Scientist: The target is a bacterial HigA family addiction module antidote protein: MELRERKPIHPGEVLSEDVLAELNMSGRQLADVLKVSPNRISEILRGRRAITADTALRLSRWLGTSPDFWLNLQQMYDLEVARMRAEETIEREVIPRVEAA

The starting minibinder is: SKVEKLKKILTELAELMASVSEDFKKLGEQSLKIFEKSKDPIIIRIALKIGFAYIMRNTEEAARKLRDIYRRFKEVIQ

Folding the sequences together gives this model.
């Protein structure tokens, strides 16, 4: 089995490529619809800002998704990035608390 | 119908996701609920993007199923 490992996908990439592009909308139009600053949306779309609970709630109302949908995407991204950056260090520095495991 | 074909495609994608992990099972289930209400293929496009990012590196079998699902999705939405 030969599959190429892919880099993590920020939810902003999903929003940009699979929502806005499909709907022929700009980031500014999205900001207007969600009633948030254009800067917040721009940073999310560029992958520089996380989707927070507030943004997830606004997106879910607008698209008919659930807030958990967007928050789960963010969690998957955050965890994968953290593993790539720090997993070795964390495993060295943090000792498991021994339990009936 | 177009909606029925899309639902079948998303159902197959959700089943593939469920075979990968609990997190992907939940994502697939959420996608099905969303599509049932909206009938909007955007949720399928999102689920496919996530599949290509994470499922393609799982096994050759999973990758082949995902490519087939995507091909069929494209045929329906043309």
């Amino acid at each position: 089995m030969e599959l190429r490992e892919r880099k993590p996908i920020h939810p902003g990439e999903v929003l940009s490529e699979d929502v806005l592009a499909e709907l022929n909308m700009s980031g500014r139009q999205l900001a207007d619809v969600l009633k948030v600053s254009p800067n917040r949306i721009s940073e999310i779309l560029r992958g520089r800002r996380a989707i927070t609970a507030d943004t997830a709630l606004r997106l879910s109302r607008w698209l008919g998704t659930s807030p958990d949908f967007w928050l789960n995407l963010q969690q998957m991204y955050d965890l994968e990035v953290a593993r790539m950056r720090a997993e070795e260090t964390i495993e060295r520095e943090v000792i498991p608390r021994v339990e009936a495991a | 119908s177009k909606v029925e074909k899309l639902k079948k495609i998303l159902t197959e994608l959700a089943e593939l996701m469920a075979s990968v992990s609990e997190d992907f099972k939940k994502l697939g289930e959420q996608s099905l609920k969303i599509f049932e209400k909206s009938k909007d293929p955007i949720i399928i496009r999102i689920a496919l993007k996530i599949g290509f990012a994470y499922i393609m590196r799982n096994t050759e079998e999973a990758a082949r199923k995902l490519r087939d699902i995507y091909r069929r999705f494209k045929e329906v939405i043309q």

Colleague: Nothing here is measured in a lab; the structures and the effect of each change are all computed predictions.

Scientist: Will K49Y+T59Y let the binder engage the target more strongly?

Colleague: No, it is predicted to bind far less strongly, so the starting design remains the parent. The binder's Lys49, in helix 3, lies against target Ile9 and forms salt bridges with Glu17 and Asp18, while its loop residue Thr59 only grazes target Met1 and Leu3. The variant has no reliable placement. Losing the positive charge is a plausible cause, but the two changes cannot be separated.

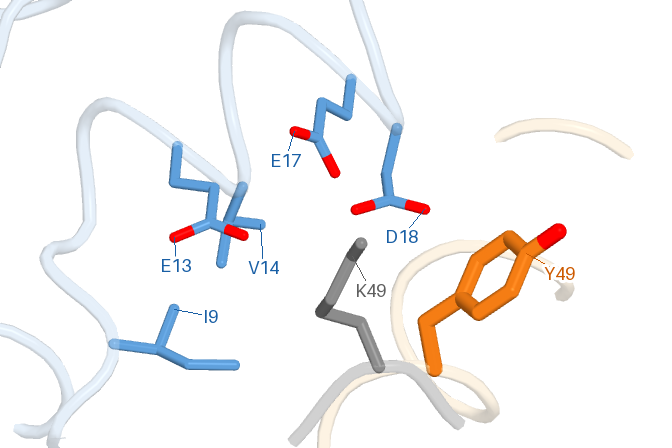
K49Y laid onto the parent's pose, with the old side chain gray, the new one orange and target residues, including Ile9, Glu17 and Asp18, blue. Only one of the repeated predictions is pictured each time, with dashes for its possible hydrogen bonds; the description keeps to bonds found in a majority of the models.

Scientist: Following I46M, how does the binder compare with the parent?

Colleague: It is predicted to bind better and becomes the parent. In helix 3, Met46 meets the same hydrophobic target residues as isoleucine: Val14, Val19, Phe69 and Trp70. The binder's Asp23 and Leu27 also gain contact with target Met76. The longer, flexible methionine may fit this patch more comfortably.

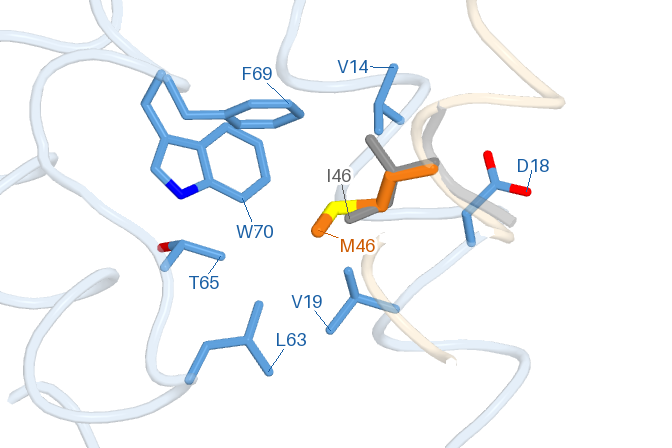
I46M among target Val14, Val19, Phe69 and Trp70.

Scientist: Is I34A+R57H predicted to be an improvement?

Colleague: Yes, a large one, and both changes are carried forward. In helix 2, Ala34 keeps isoleucine's contact with target Thr65 but gives up Phe69. In the binder's loop, Arg57 touches target Arg6, whereas His57 also hydrogen-bonds to that residue's backbone and reaches Glu5. The binder's Ile42 and Tyr54 pick up target Glu22 and Arg6, respectively. The new hydrogen bond may help, though neither change can be credited alone.

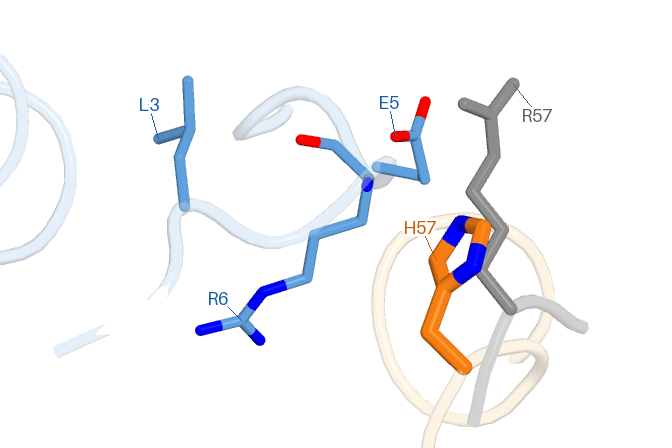
R57H beside target Leu3, Glu5 and Arg6.

Scientist: Should I expect D23I to boost binding?

Colleague: No, expect a steep decline. Asp23, in binder helix 2, rests against target Met76. Isoleucine keeps that contact and adds Asn72, while the binder's Tyr54 loses target Arg6. These contacts don't explain so large a drop.

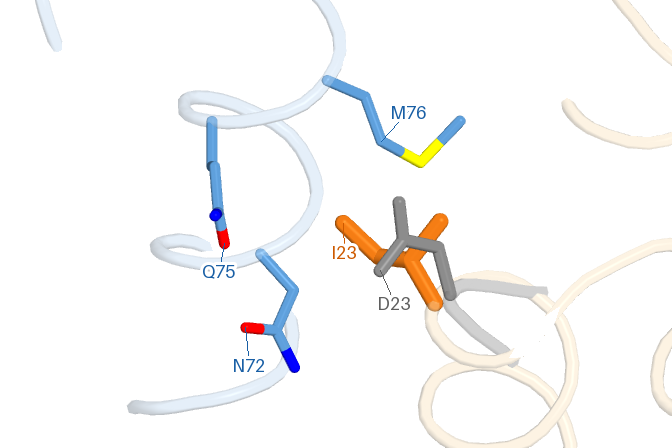
D23I near target Asn72, Gln75 and Met76.

Scientist: Will Y54T make the binder hold the target more strongly?

Colleague: No, far less strongly, according to the prediction. From helix 3, Tyr54 spans target Arg6, Pro8, Ile9 and Met76 and hydrogen-bonds to the backbone of Ile9. Threonine makes no lasting contact, and the binder's His57 loses target Glu5. Threonine has a hydroxyl too, but presumably lacks the reach to use it here.

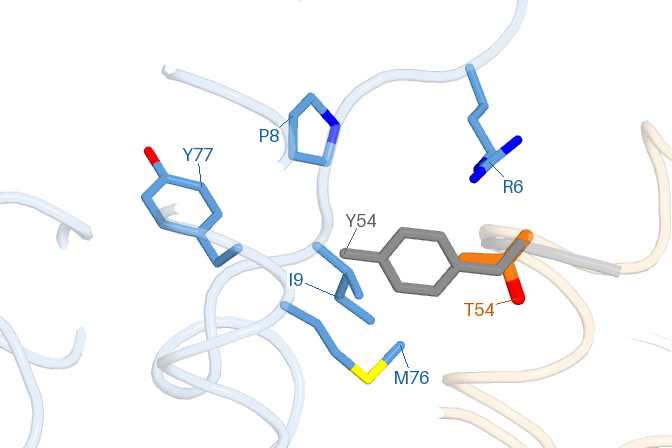
Y54T with target Arg6, Pro8, Ile9 and Met76.

Scientist: How does A53I compare with the parent?

Colleague: Its modelled binding is much worse. Either residue at this helix 3 position touches target Ile9, and the variant even adds a salt bridge from binder Lys49 to target Glu13. The contacts offer no clear explanation, though a branched side chain might crowd the target's loop.

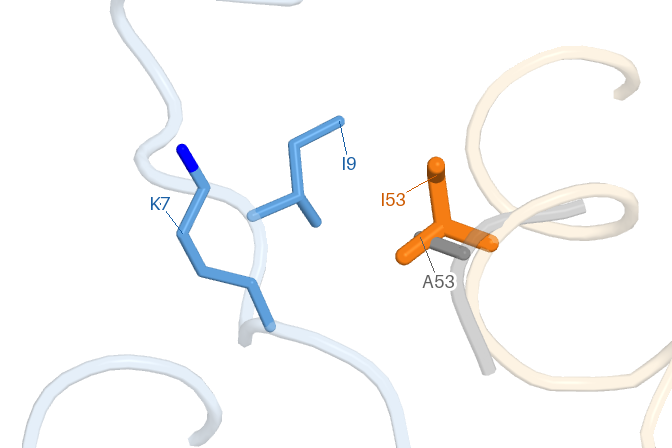
A53I next to target Lys7 and Ile9.

Scientist: Is the Y54Q variant predicted to improve on the parent?

Colleague: No, it is a big step backward. Where the binder's Tyr54 fits between the target's Pro8 loop and Met76, glutamine leaves the complex without a dependable arrangement. It can form hydrogen bonds, so the result suggests that the ring's shape and packing surface matter as well.

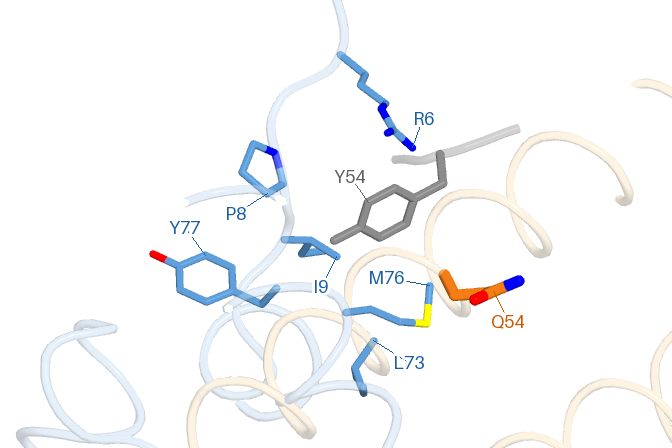
Y54Q laid onto the parent's pose, near target Pro8, Ile9 and Met76.

Scientist: Is A34R likely to boost binding?

Colleague: No, a sharp decline is expected. Ala34, in binder helix 2, sits against target Thr65, and with arginine there the binding mode becomes uncertain. Both alanine and isoleucine allow a defined complex, so a long, charged side chain may be hard to accommodate.

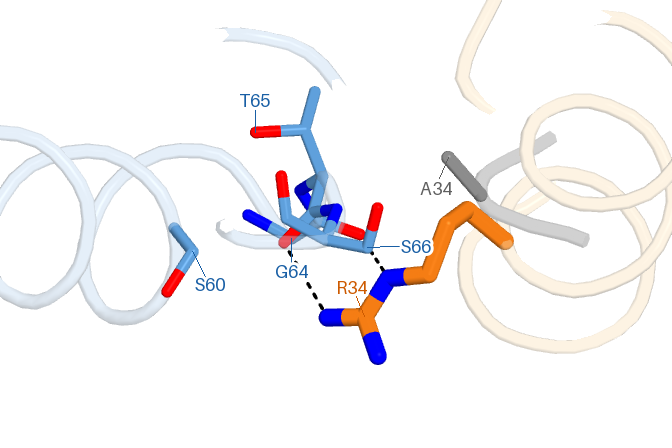
A34R beside target Gly64, Thr65 and Ser66.

Scientist: Will L27I+I42K let the binder engage more strongly?

Colleague: No, predicted binding is far weaker. Leu27 in helix 2 covers target Phe69 and Met76, and Ile42 in helix 3 meets target Glu22 and Leu23. The variant cannot be placed with confidence. Altered branching at 27 or a charge next to target Leu23 could be responsible, but this round doesn't distinguish them.

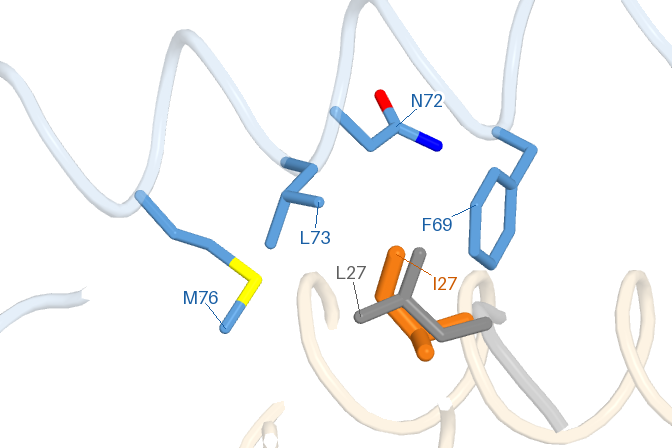
L27I facing target Phe69, Leu73 and Met76.

Scientist: Following L27F alone, how does binding compare?

Colleague: It is predicted to be worse than the parent's. Phenylalanine retains leucine's contact with target Phe69 but loses Met76. The binder's Asp23 also loses target Met76, and its Ile50 loses target Phe69. The bulkier ring seems to disturb the surrounding packing, despite being hydrophobic.

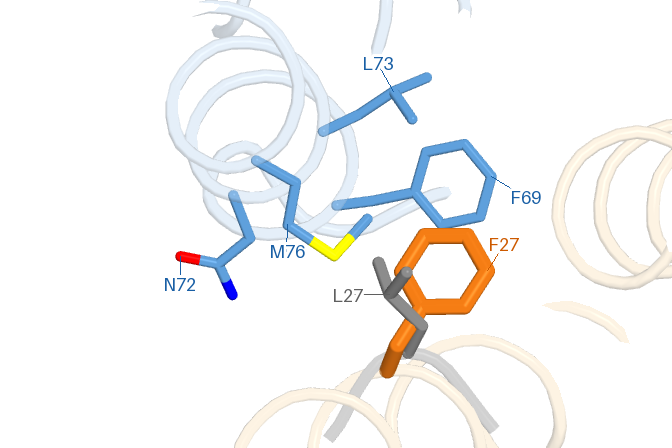
L27F with target Phe69, Asn72, Leu73 and Met76.

Scientist: Does the prediction make I50E an improvement?

Colleague: No, a major step backward. Ile50, in helix 3, lies against target Phe69 and Leu73, and the glutamate variant finds no convincing position on the target. Burying a carboxylate against nonpolar side chains is generally costly, which is the likely problem.

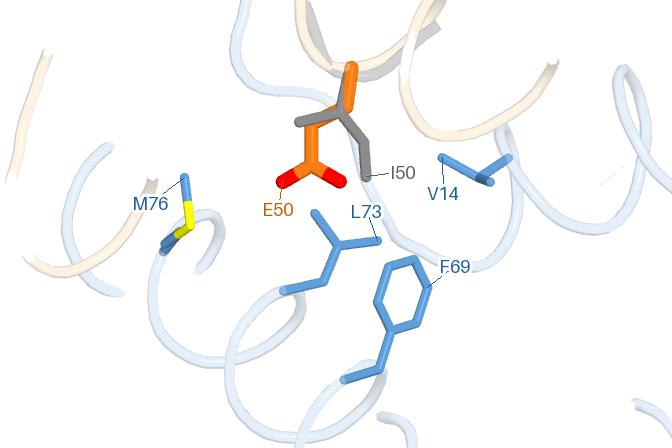
I50E laid onto the parent's pose, near target Phe69 and Leu73.

Scientist: Should I expect a boost from M46L?

Colleague: No, expect a large decline. Leucine keeps target Phe69 and Trp70 but loses methionine's contacts with Val14 and Val19. In binder helix 2, Asp23, Gln30 and Ala34 lose contacts too. Isoleucine, the same size as leucine, reaches both valines, so shape probably matters more than size alone.

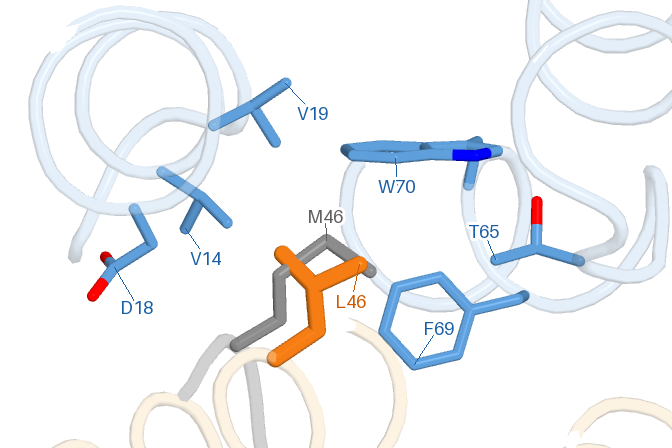
M46L among target Val14, Val19, Phe69 and Trp70.

Scientist: Will K49R let the binder engage the target more strongly?

Colleague: Yes, more strongly in the prediction, and this variant becomes the parent. Before the change, Lys49 touches target Ile9, Glu17 and Asp18, with a salt bridge to Glu17. Arginine keeps those neighbours, bridges to Asp18 instead, adds Leu3 and Val14, and hydrogen-bonds to the backbone of Glu2. The binder's Phe52 also gains target Leu3 and Glu5. Arginine's broad guanidinium group may let it link the target's acidic helix to its N-terminal stretch.

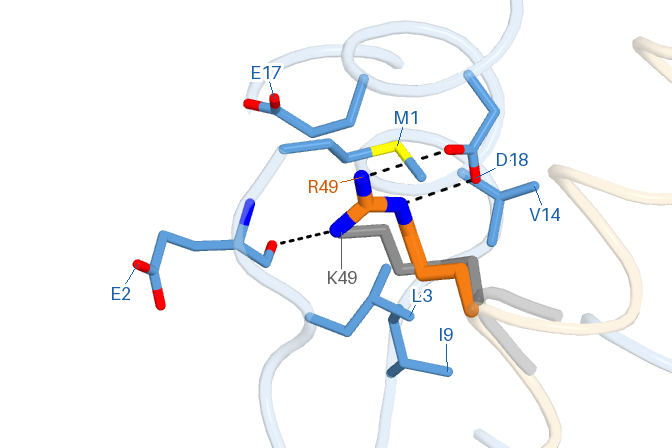
K49R with target Glu2, Leu3, Ile9, Val14, Glu17 and Asp18.

Scientist: Following M46Q+L48G, how does the binder compare with that parent?

Colleague: It is modelled as binding far worse, with no trustworthy arrangement of the complex. Both changes are in helix 3, where Met46 fills the target's hydrophobic patch around Val19 and Trp70, and Leu48 only brushes target Leu3. Glutamine would bring a polar amide to that patch, and glycine can destabilize a helix. Either or both could be at fault.

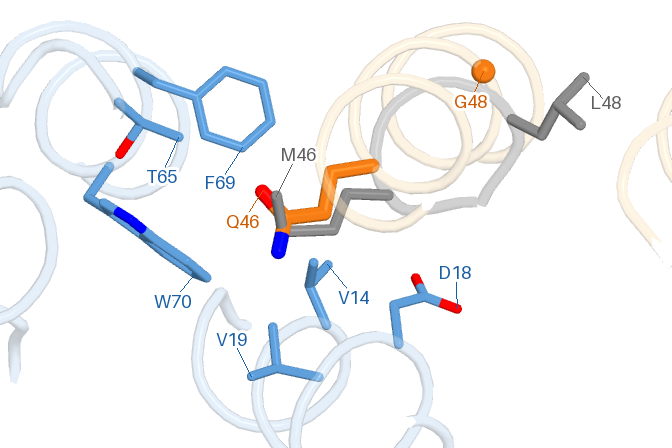
M46Q+L48G with target Val14, Val19, Phe69 and Trp70.

Scientist: Is Y54N predicted to be an improvement?

Colleague: No, it is a large setback. In this parent, Tyr54 contacts target Lys7, Pro8, Ile9 and Met76 and still bonds to the Ile9 backbone. With asparagine, the binder's position is unresolved. Like threonine and glutamine, it is probably too small and polar to replace the ring.

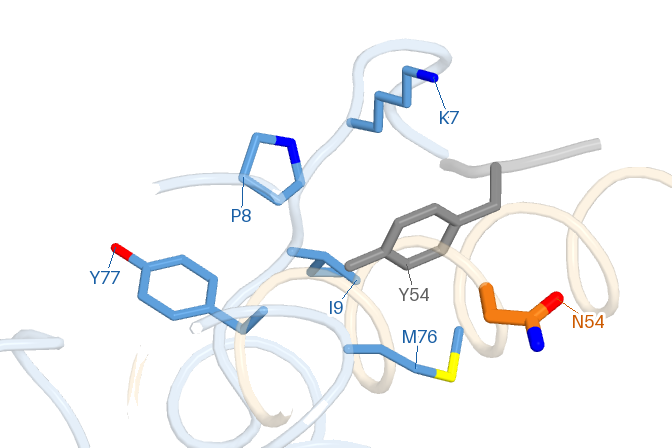
Y54N laid onto the parent's pose, near target Lys7, Pro8, Ile9 and Met76.

Scientist: Should M56R boost binding?

Colleague: No, expect a decline. Met56, in helix 3, leans on target Glu5. Arginine forms no salt bridge with that glutamate and only skims Arg6. The binder's Ala53 also loses its backbone hydrogen bonds to target Arg4 and Lys7. Another positive charge may be unwelcome beside this largely basic loop.

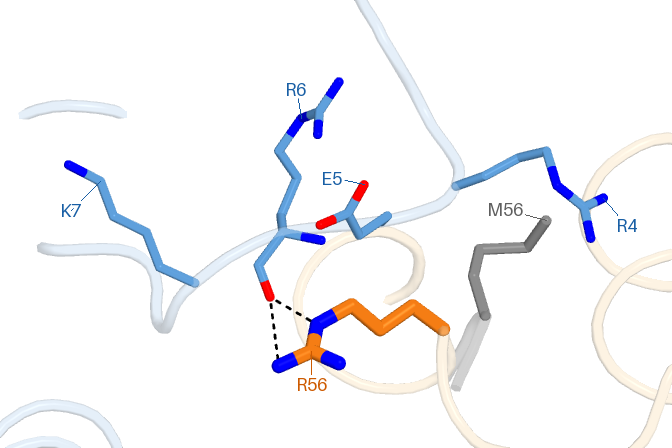
M56R beside target Arg4, Glu5, Arg6 and Lys7.

Scientist: Will A53S give stronger engagement?

Colleague: No, the prediction is weaker binding. Serine still touches target Ile9, but lacks the backbone-to-backbone hydrogen bonds that Ala53 makes with target Arg4 and Lys7. The binder's Arg49 loses target Glu2 and Leu3, and its Phe52 loses target Glu5. Even an added hydroxyl appears to unsettle the target's N-terminal stretch.

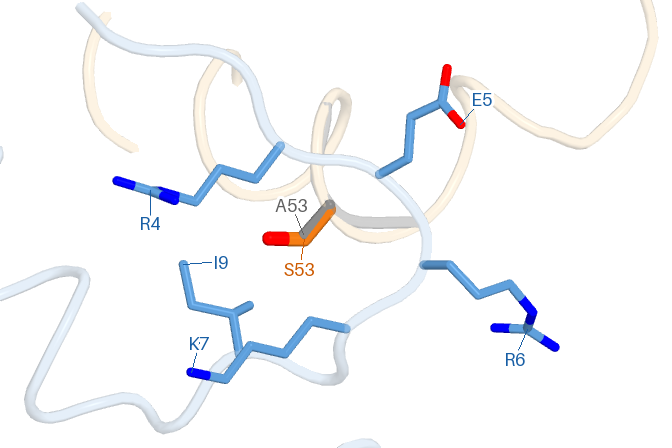
A53S near target Arg4, Lys7 and Ile9.

Scientist: And how does A53T compare with the parent?

Colleague: Its computed binding is also worse. Threonine keeps target Ile9 but loses the same backbone bonds, with the same losses at the binder's Arg49 and Phe52. Serine, threonine and isoleucine all trail alanine despite differing in polarity, which suggests that space here is limited.

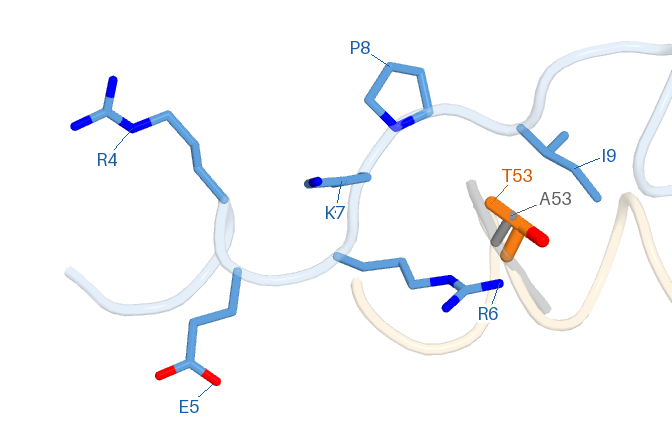
A53T near target Arg4, Lys7, Pro8 and Ile9.

Scientist: Is the F24L variant predicted to improve on the parent?

Colleague: Yes, it is an improvement, and it is kept. In helix 2, leucine touches target Met76 just as phenylalanine does. Elsewhere, the binder's Ala53 gains packing against target Arg4, while its Tyr70 loses a hydrogen bond to the backbone of target Met1. These small shifts don't clearly account for the gain.

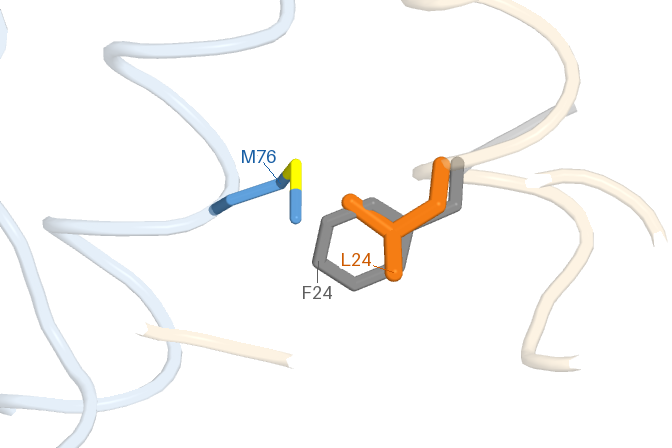
F24L beside target Met76.

Scientist: Which design comes out best overall?

Colleague: The one carrying F24L+I34A+I46M+K49R+R57H, which is predicted to bind far better than the start and has a confidently modelled interface. Its sequence is: SKVEKLKKILTELAELMASVSEDLKKLGEQSLKAFEKSKDPIIIRMALRIGFAYIMHNTEEAARKLRDIYRRFKEVIQ

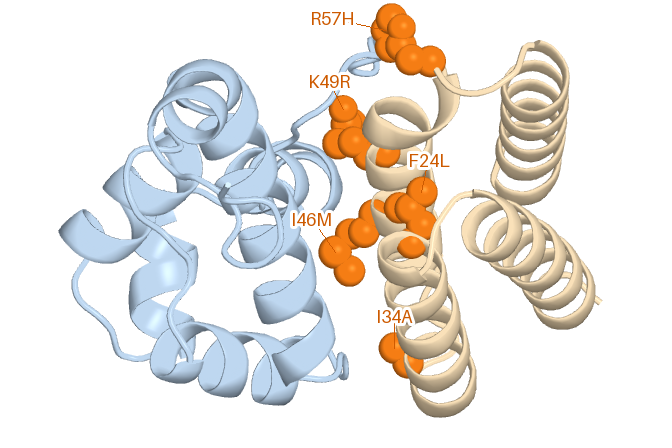
The final complex, with the target pale blue, the binder pale orange and the side chains that differ from the start as orange spheres.

Scientist: So what does this target want from a binder?

Colleague: The predictions favor a closely fitted hydrophobic centre. On the binder, that means methionine at 46 against target Val14, Val19, Phe69 and Trp70, isoleucine at 50 against target Phe69 and Leu73, and leucines at 24 and 27 around target Met76. Beside this centre, they favor positive charge facing the target's acidic helix, with binder Arg49 paired to target Asp18 and binder Arg45 to target Glu22.

Along the target's N-terminal loop, they favor a tyrosine at binder position 54 for packing and a backbone hydrogen bond, a small alanine at 53 so the backbones can approach, and methionine over arginine at 56. The binder's Ala34 and His57 are supported as a pair, and aspartate is preferred to isoleucine at 23 for unclear reasons.

In the binder, the predictions argue against small polar replacements for Tyr54, larger residues at 53, glutamate at 50 and arginine at 34. Even swaps between hydrophobic residues, such as leucine at 46 or phenylalanine at 27, can weaken predicted binding, so a side chain needs to match its patch in shape as well as chemistry.